# Recognition of phage protein U by a helical minibinder

The target is phage protein U from Anaerobiospirillum thomasii, possibly a single domain of it.

Target sequence: MSLGVLGYFGNGLKAVLFTCSSLQVLTFKDVQVNRSARYAQHDVIGAMPINEYVGKSLSTVSFTITLSQDHNAVPMLYFDVLKNILESGQAQKLILGPDYMGEFVLESYDENRKHFTGIGICTFAEVTLHLREVGGFNLLNEIVNKVKEVIS

Starting binder sequence: SREAVIRQFQRNVRKLERRERATRDERKRRLIRMFIDDRRLQIEELRAGEESGVTESMIMLAVLQQKQLLAQ

Backbone model:
Amino acid sequence: MSLGVLGYFGNGLKAVLFTCSSLQVLTFKDVQVNRSARYAQHDVIGAMPINEYVGKSLSTVSFTITLSQDHNAVPMLYFDVLKNILESGQAQKLILGPDYMGEFVLESYDENRKHFTGIGICTFAEVTLHLREVGGFNLLNEIVNKVKEVIS
Amino acid sequence: SREAVIRQFQRNVRKLERRERATRDERKRRLIRMFIDDRRLQIEELRAGEESGVTESMIMLAVLQQKQLLAQ
């Protein structure tokens, strides 16, 4: 495991870095990955049906992060970044440990705010992220890049 | 100020580029290149100003990210 950096969910300024260092601790846990394939069932007269492989479904990934003011992961700042990621609809690169998982959109997230100051500022929360894989070829980005080339 | 942050990010990109060249592990080199590319995007977003939709929270966290990436 690389010292300090445990992973990343980001694209430019819309980003969360997962760390375990003297500067910050922001870790992930309970990683669940769903991978599936699609089959079409065809009935055959007088025999068992046959399955035709038609492709794979887009994967989903979920995991929980811990946001603690005591570990320099101020929850309110991360709530803002996550809200902006969700509302952007943009894909982010996902790295968990040594694995580059690909590009994912944030479909939803659950905030569990657990500790507060006397004036109601959250100091500790657990957030569960629900991510979905972006399909293989990112056509929109390619179109945008080609338009930039023509216009420039 | 945003100009100061941009200059800091530019210096950090150069440090990461040197680290990329010094790193022999192919997987690690690709990860470093990915972080370099995102840092360059961050600089573009900061230069765009208000039109980019950048919040103060995003800038603060990006500065912290730089410290983490460089400390290694």

All structures and outcomes here are computed rather than measured, with effects on binding inferred from models of the complex.

The 72-residue starting design meets the target through its second and third helices and the loop between them. Helix 2 lies against target Tyr8, Lys93 and the turn from Asn11 to Leu13. Helix 3 runs from the target helix bearing Leu77, Tyr78 and Val81 across to Leu17, Thr19 and Ser21. Each design below is made from the running best and compared with it.

## 1. Glu45 to Ala and Gln68 to Lys

Predicted binding is much weaker with these two mutations. In helix 2, binder Glu45 normally hydrogen-bonds to the backbone of target Leu13. In helix 3, Gln68 rests against target Leu17, Thr19 and Leu23 and bonds to Ser21. Alanine has no side-chain polar group, and lysine brings charge to a partly nonpolar site. Either could matter, but the variant has no reliable placement on the target.

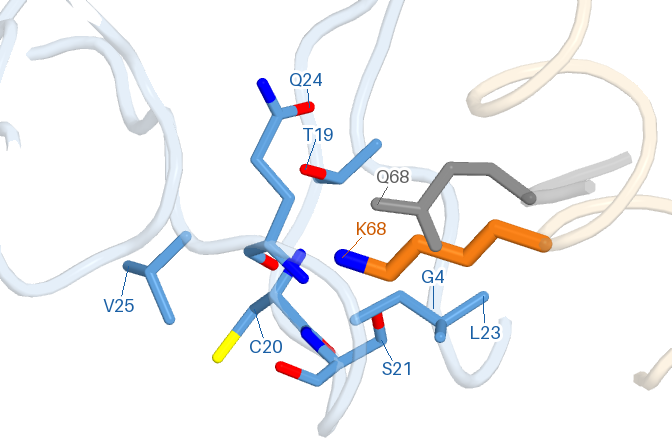
Gln68 to Lys, overlaid on the earlier pose near target Thr19, Ser21 and Leu23, with the old side chain gray, the new one orange and target residues blue. Dashes in these pictures mark polar contacts in a single prediction; the description keeps to bonds found in a majority of the models.

## 2. Leu64 to Gln and Gln65 to Phe

This pair in helix 3 is expected to hurt. Binder position 64 trades contact with target Gln24 for a hydrogen bond to the backbone of target Asn72. Phe65 keeps Leu17 and reaches Tyr8, but forfeits the bond to the Ala15 backbone. Binder Gln72 gains target Leu3, while binder Leu31 and Phe35 lose Ile95 and Leu17 respectively. The aromatic ring may disturb neighbouring packing, though the two mutations cannot be separated.

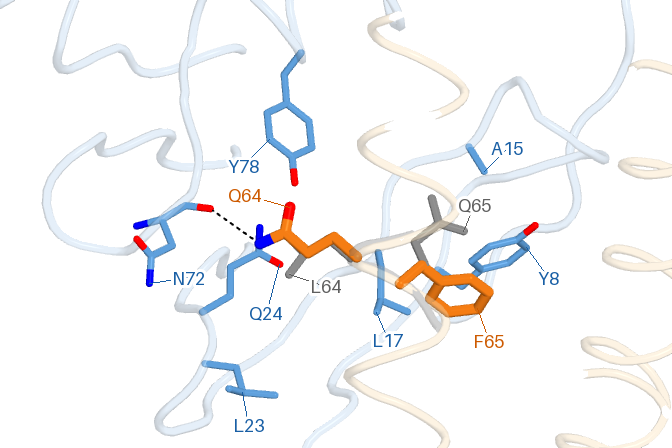
Leu64 to Gln and Gln65 to Phe, with target Tyr8, Leu17, Gln24 and Asn72.

## 3. Leu41 to Phe

Predicted binding is essentially unchanged by this helix 2 mutation. Leucine touches target Asn11 and Gly12, whereas phenylalanine touches only Gly12. Binder Asp38 gains a bond to the Gly12 backbone, and binder Met34 loses target Lys93. The site seems to tolerate a larger hydrophobic group without rewarding it, and leucine stays.

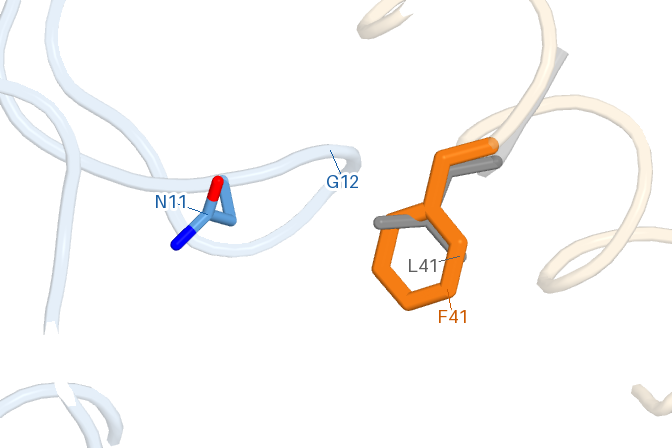
Leu41 to Phe beside target Asn11 and Gly12.

## 4. Met58 to Ile

Isoleucine at this helix 3 position weakens predicted binding. Methionine extends to target Lys14 and Asn84, but the shorter, branched replacement meets only Leu13. Binder Ser57 also loses target Leu77 and Asp80, and Gln68 loses Leu17. New polar contacts from binder Arg27 to target Pro98 and Asp99, and from Asp38 to Gly12, do not compensate. Methionine's reach and flexibility probably help seat the helix.

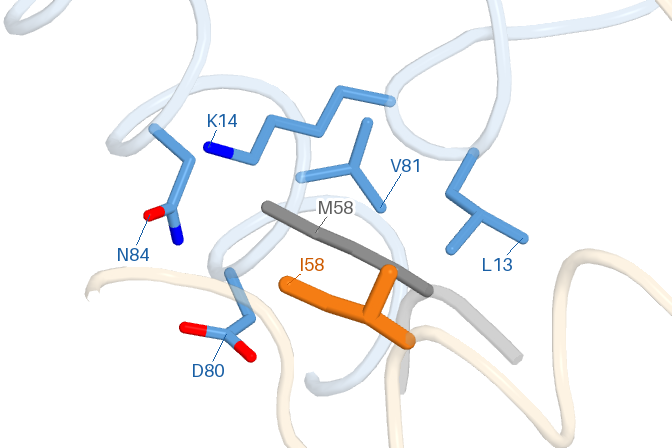
Met58 to Ile among target Leu13, Lys14 and Asn84.

## 5. Asp38 to His

This mutation in helix 2 is expected to hurt severely. Binder Asp38 lies against target Tyr8, hydrogen-bonds to it and forms a salt bridge with Lys93. Histidine is bulkier and lacks the negative charge, which plausibly explains why the model finds no convincing arrangement for the complex.

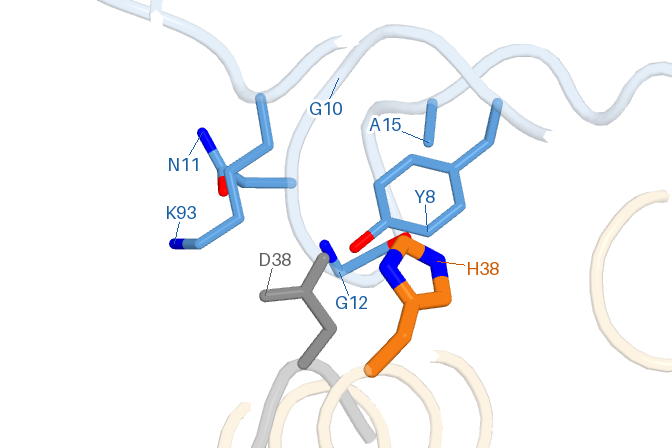
Asp38 to His, with target Tyr8, Gly12 and Lys93.

## 6. Glu45 to Gln and Met58 to Val

Together these mutations, in helices 2 and 3, sharply weaken predicted binding. The binder's position becomes uncertain, so only the old contacts offer clues. Glutamine might still bond to the target Leu13 backbone, but lacks glutamate's charge. Valine, like isoleucine, is probably too short to reach target Lys14 and Asn84. Neither can be blamed alone.

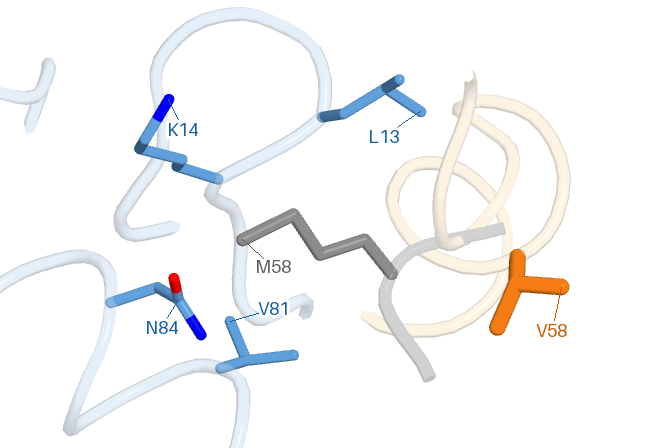
Met58 to Val, superimposed on the earlier pose beside target Leu13, Lys14 and Asn84.

## 7. Glu45 to Pro and Leu61 to Met

The expected effect is a large loss of binding. Proline removes the side chain that bonds to target Leu13 and tends to distort a helix. In helix 3, binder Leu61 fits against target Leu77, Tyr78 and Val81, a hydrophobic patch that unbranched methionine may fill differently. With no dependable model of this complex, both explanations remain tentative.

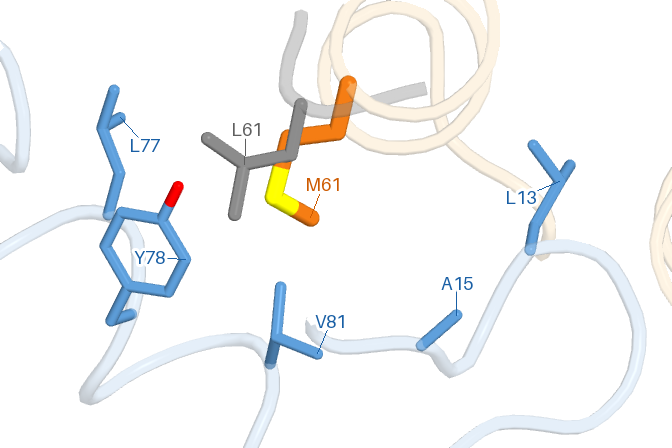
Leu61 to Met, placed on the earlier pose against target Leu77, Tyr78 and Val81.

## 8. Gln65 to Phe and Gln68 to Glu

Predicted binding falls steeply with this helix 3 pair, and the binder cannot be placed with confidence. Phenylalanine again removes the side chain that bonds to the target Ala15 backbone. Glutamate keeps the shape of Gln68 but cannot donate a hydrogen bond, and would put a charge beside target Leu17 and Leu23. Their separate effects are unknown.

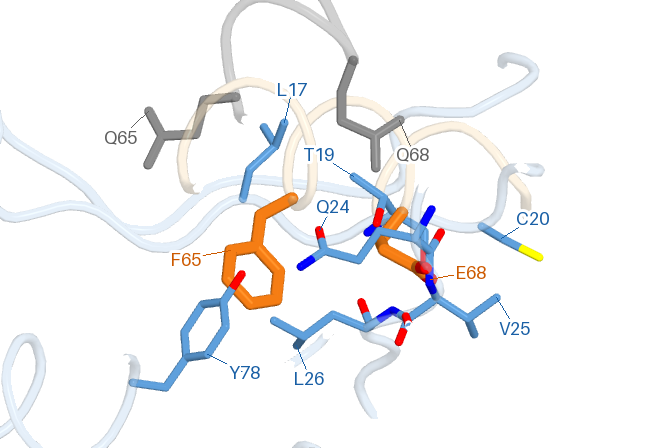
Gln65 to Phe and Gln68 to Glu, overlaid on the earlier pose near target Leu17, Thr19 and Gln24.

## 9. Leu41 to Glu and Thr55 to Ser

These mutations are expected to hurt. In helix 2, Glu41 retains target Gly12 and loses Asn11, while in the binder's loop Ser55 preserves the hydrogen bond to target Asp80. Phe41 lost Asn11 without penalty, so that contact is an unlikely explanation. The new charge or the missing threonine methyl group may be responsible.

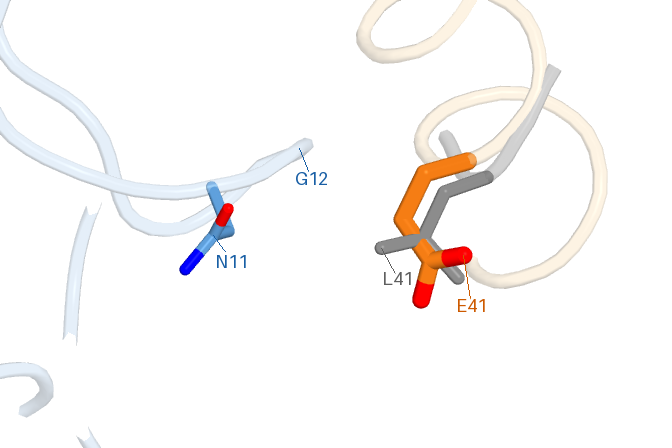
Leu41 to Glu next to target Asn11 and Gly12.

## 10. Leu64 to His

With histidine in this helix 3 position, predicted binding is weaker. It keeps leucine's contact with target Gln24 and adds a hydrogen bond to it. Binder Arg39 and Gln72 also gain bonds, to target Tyr8 and the Val5 backbone respectively. The contacts do not explain the decline, although burying a polar group can cost more than its new bond returns.

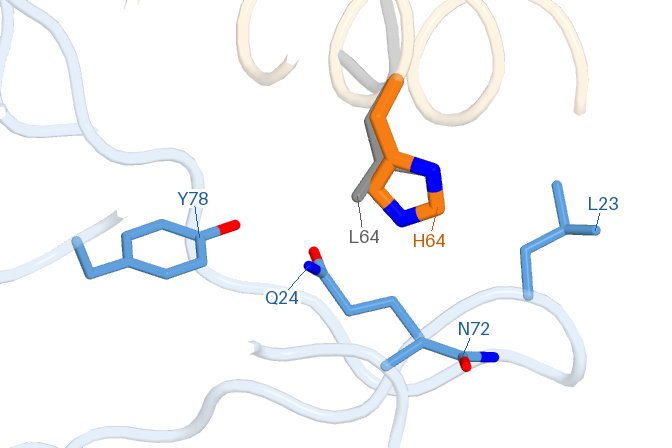
Leu64 to His, with target Leu23, Gln24 and Tyr78.

## 11. Gly53 to Tyr

This loop mutation is expected to hurt greatly. Binder Gly53 only grazes target Asn84, yet its replacement leaves the docking unresolved. The loop may need backbone angles that favor glycine, or there may be no room for a ring.

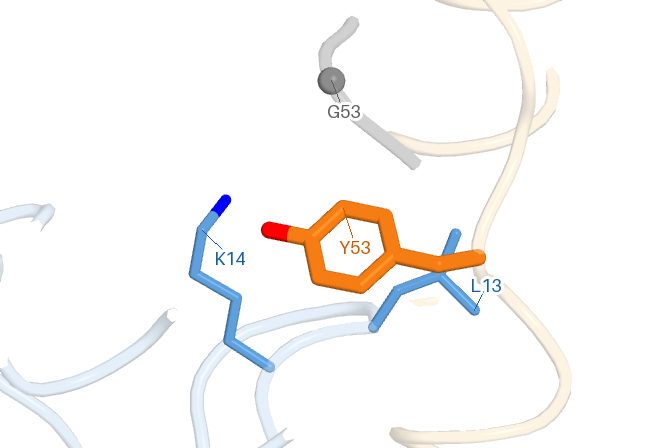
Gly53 to Tyr, superimposed on the earlier pose near target Leu13 and Lys14.

## 12. Arg2 to Tyr

Predicted binding is stronger with this mutation at the start of helix 1. Neither residue makes a lasting contact with the target. Elsewhere, hydrogen bonds appear from binder Asp38 to the target Gly12 backbone, Arg39 to Tyr8, and Ser57 to Asp80. Any benefit appears indirect, and the contacts do not reveal its cause. Tyr2 is carried forward in the new running best.

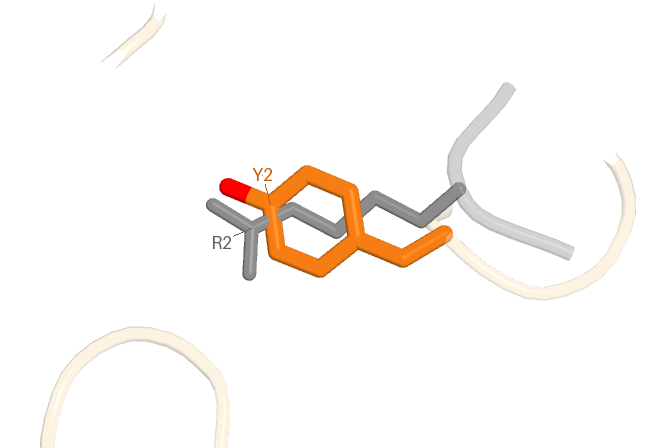
Arg2 to Tyr, with no target residue near enough to draw.

## 13. Glu17 to Gln

This helix 1 mutation makes no appreciable difference to predicted binding. Binder position 17 has no persistent target contact in either form, so its charge seems unimportant to recognition. The running best keeps glutamate.

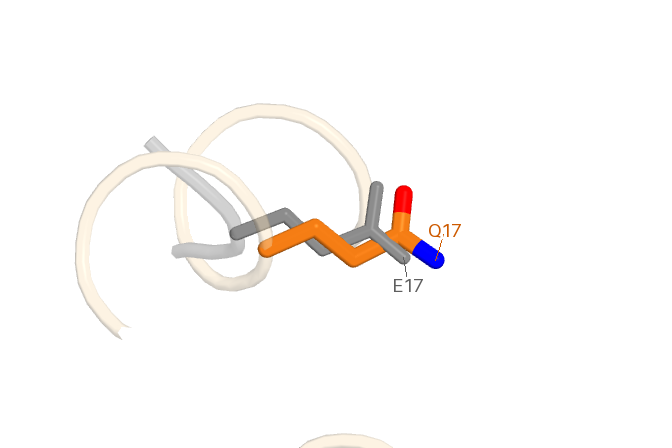
Glu17 to Gln, too far from the target for any of its residues to appear.

## 14. Arg39 to Ile and Gln65 to Leu

The pair is expected to help, and both mutations enter the running best. In helix 2, Ile39 gives up arginine's hydrogen bond to target Tyr8, and binder Asp38 loses its contacts with Asn11 and Gly12. In helix 3, Leu65 drops the bond to the target Ala15 backbone but spans Tyr8 and Leu17.

Hydrophobic packing may outweigh the lost bonds. However, Phe65 touched the same two residues in a design predicted to bind more weakly, so side-chain size or the accompanying mutation probably matters. Neither change can take sole credit.

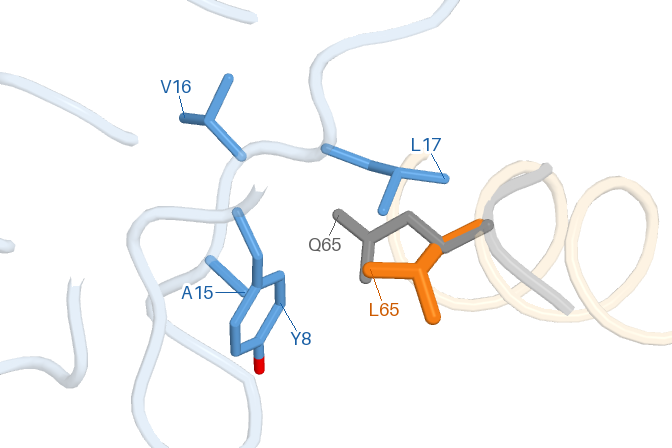
Gln65 to Leu among target Tyr8, Ala15 and Leu17.

## 15. Gln42 to Ile

Predicted binding is far weaker after this helix 2 mutation. Binder Gln42 lies along target Gly12 and Leu13 and hydrogen-bonds to the Gly12 backbone. Isoleucine cannot make that bond and may leave the backbone without a partner. The variant yields no trustworthy complex.

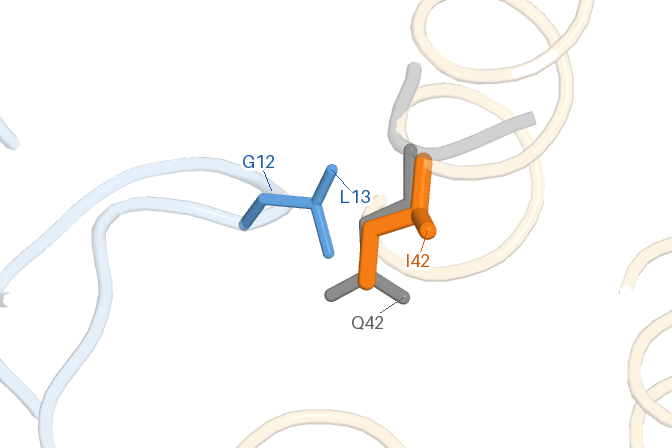
Gln42 to Ile beside target Gly12 and Leu13.

## 16. Asp38 to Tyr and Ser57 to Phe

These two aromatic mutations are expected to hurt badly, and the binder's placement is again in doubt. Like histidine, Tyr38 in helix 2 removes the charge that pairs with target Lys93. Phe57 in helix 3 puts a large ring where serine sits close to target Leu77 and Asp80. Crowding at either site could contribute.

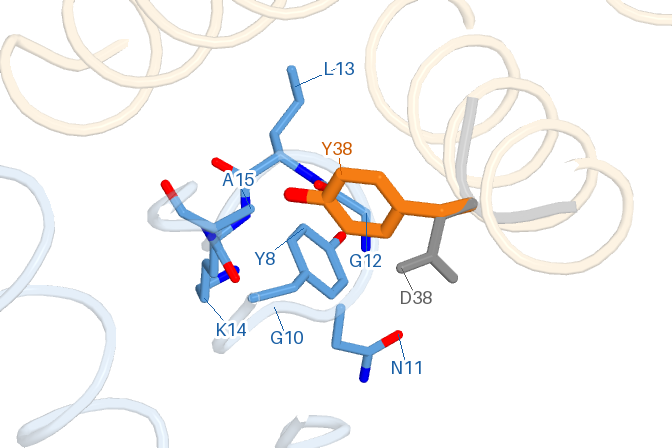
Asp38 to Tyr, placed on the earlier pose near target Tyr8, Asn11 and Gly12.

## 17. Leu64 to Tyr and Gln68 to Glu

Predicted binding is weaker for this helix 3 pair. Tyr64 loses leucine's contact with target Gln24 and finds no steady substitute. Glu68 still touches target Leu17 and Thr19 and bonds to Ser21, but loses Leu23 and the hydrogen bond that glutamine makes to Thr19 in the running best. Binder Gln72 also leaves target Val5. The helix end seems less well seated, through either mutation or both.

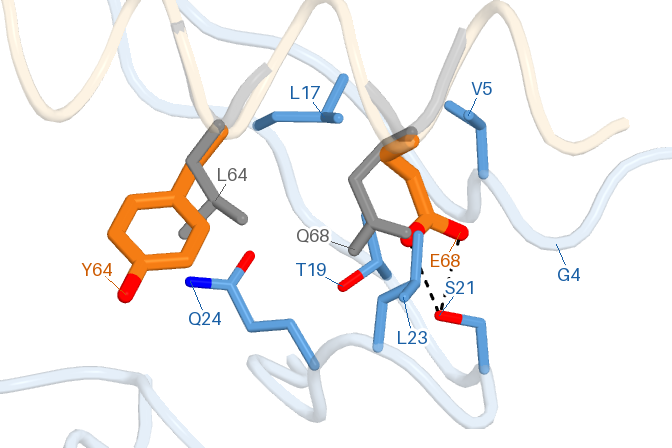
Leu64 to Tyr and Gln68 to Glu, with target Thr19, Ser21, Leu23 and Gln24.

## What the target favors

The overall best is design 14, which carries Arg2 to Tyr, Arg39 to Ile and Gln65 to Leu. Its interface is confidently modelled, and its predicted binding is much stronger than that of the starting design.

Final binder sequence: SYEAVIRQFQRNVRKLERRERATRDERKRRLIRMFIDDIRLQIEELRAGEESGVTESMIMLAVLLQKQLLAQ

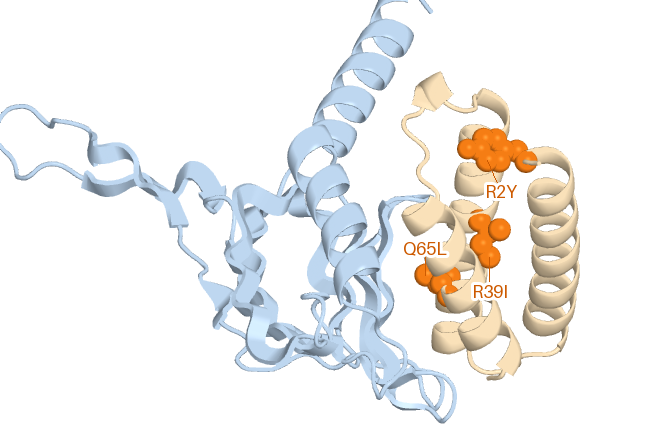
The final complex, with the target pale blue, the binder pale orange and the side chains changed from the start shown as orange spheres.

On helix 2, the predictions favor precise polar partners: aspartate at 38 for target Tyr8 and Lys93, and glutamine at 42 for the Gly12 backbone. Glutamate at 45, facing Leu13, also looks worth keeping, although it was only changed in pairs. Position 41 accepts leucine or phenylalanine, and the loop favors glycine over tyrosine at 53.

On helix 3, they favor aliphatic side chains: a long methionine at 58 reaching target Lys14 and Asn84, and leucine at 64 against Gln24. Paired mutations suggest, less firmly, leucine at 61 for the Leu77, Tyr78 and Val81 patch, leucine at 65 for Tyr8 and Leu17, and neutral glutamine at 68 for Thr19 and Ser21.

The predictions argue against rings at 38, short branched residues at 58, polar replacements at 64 and probably charge at 68. An extra hydrogen bond does not by itself strengthen predicted binding to this surface.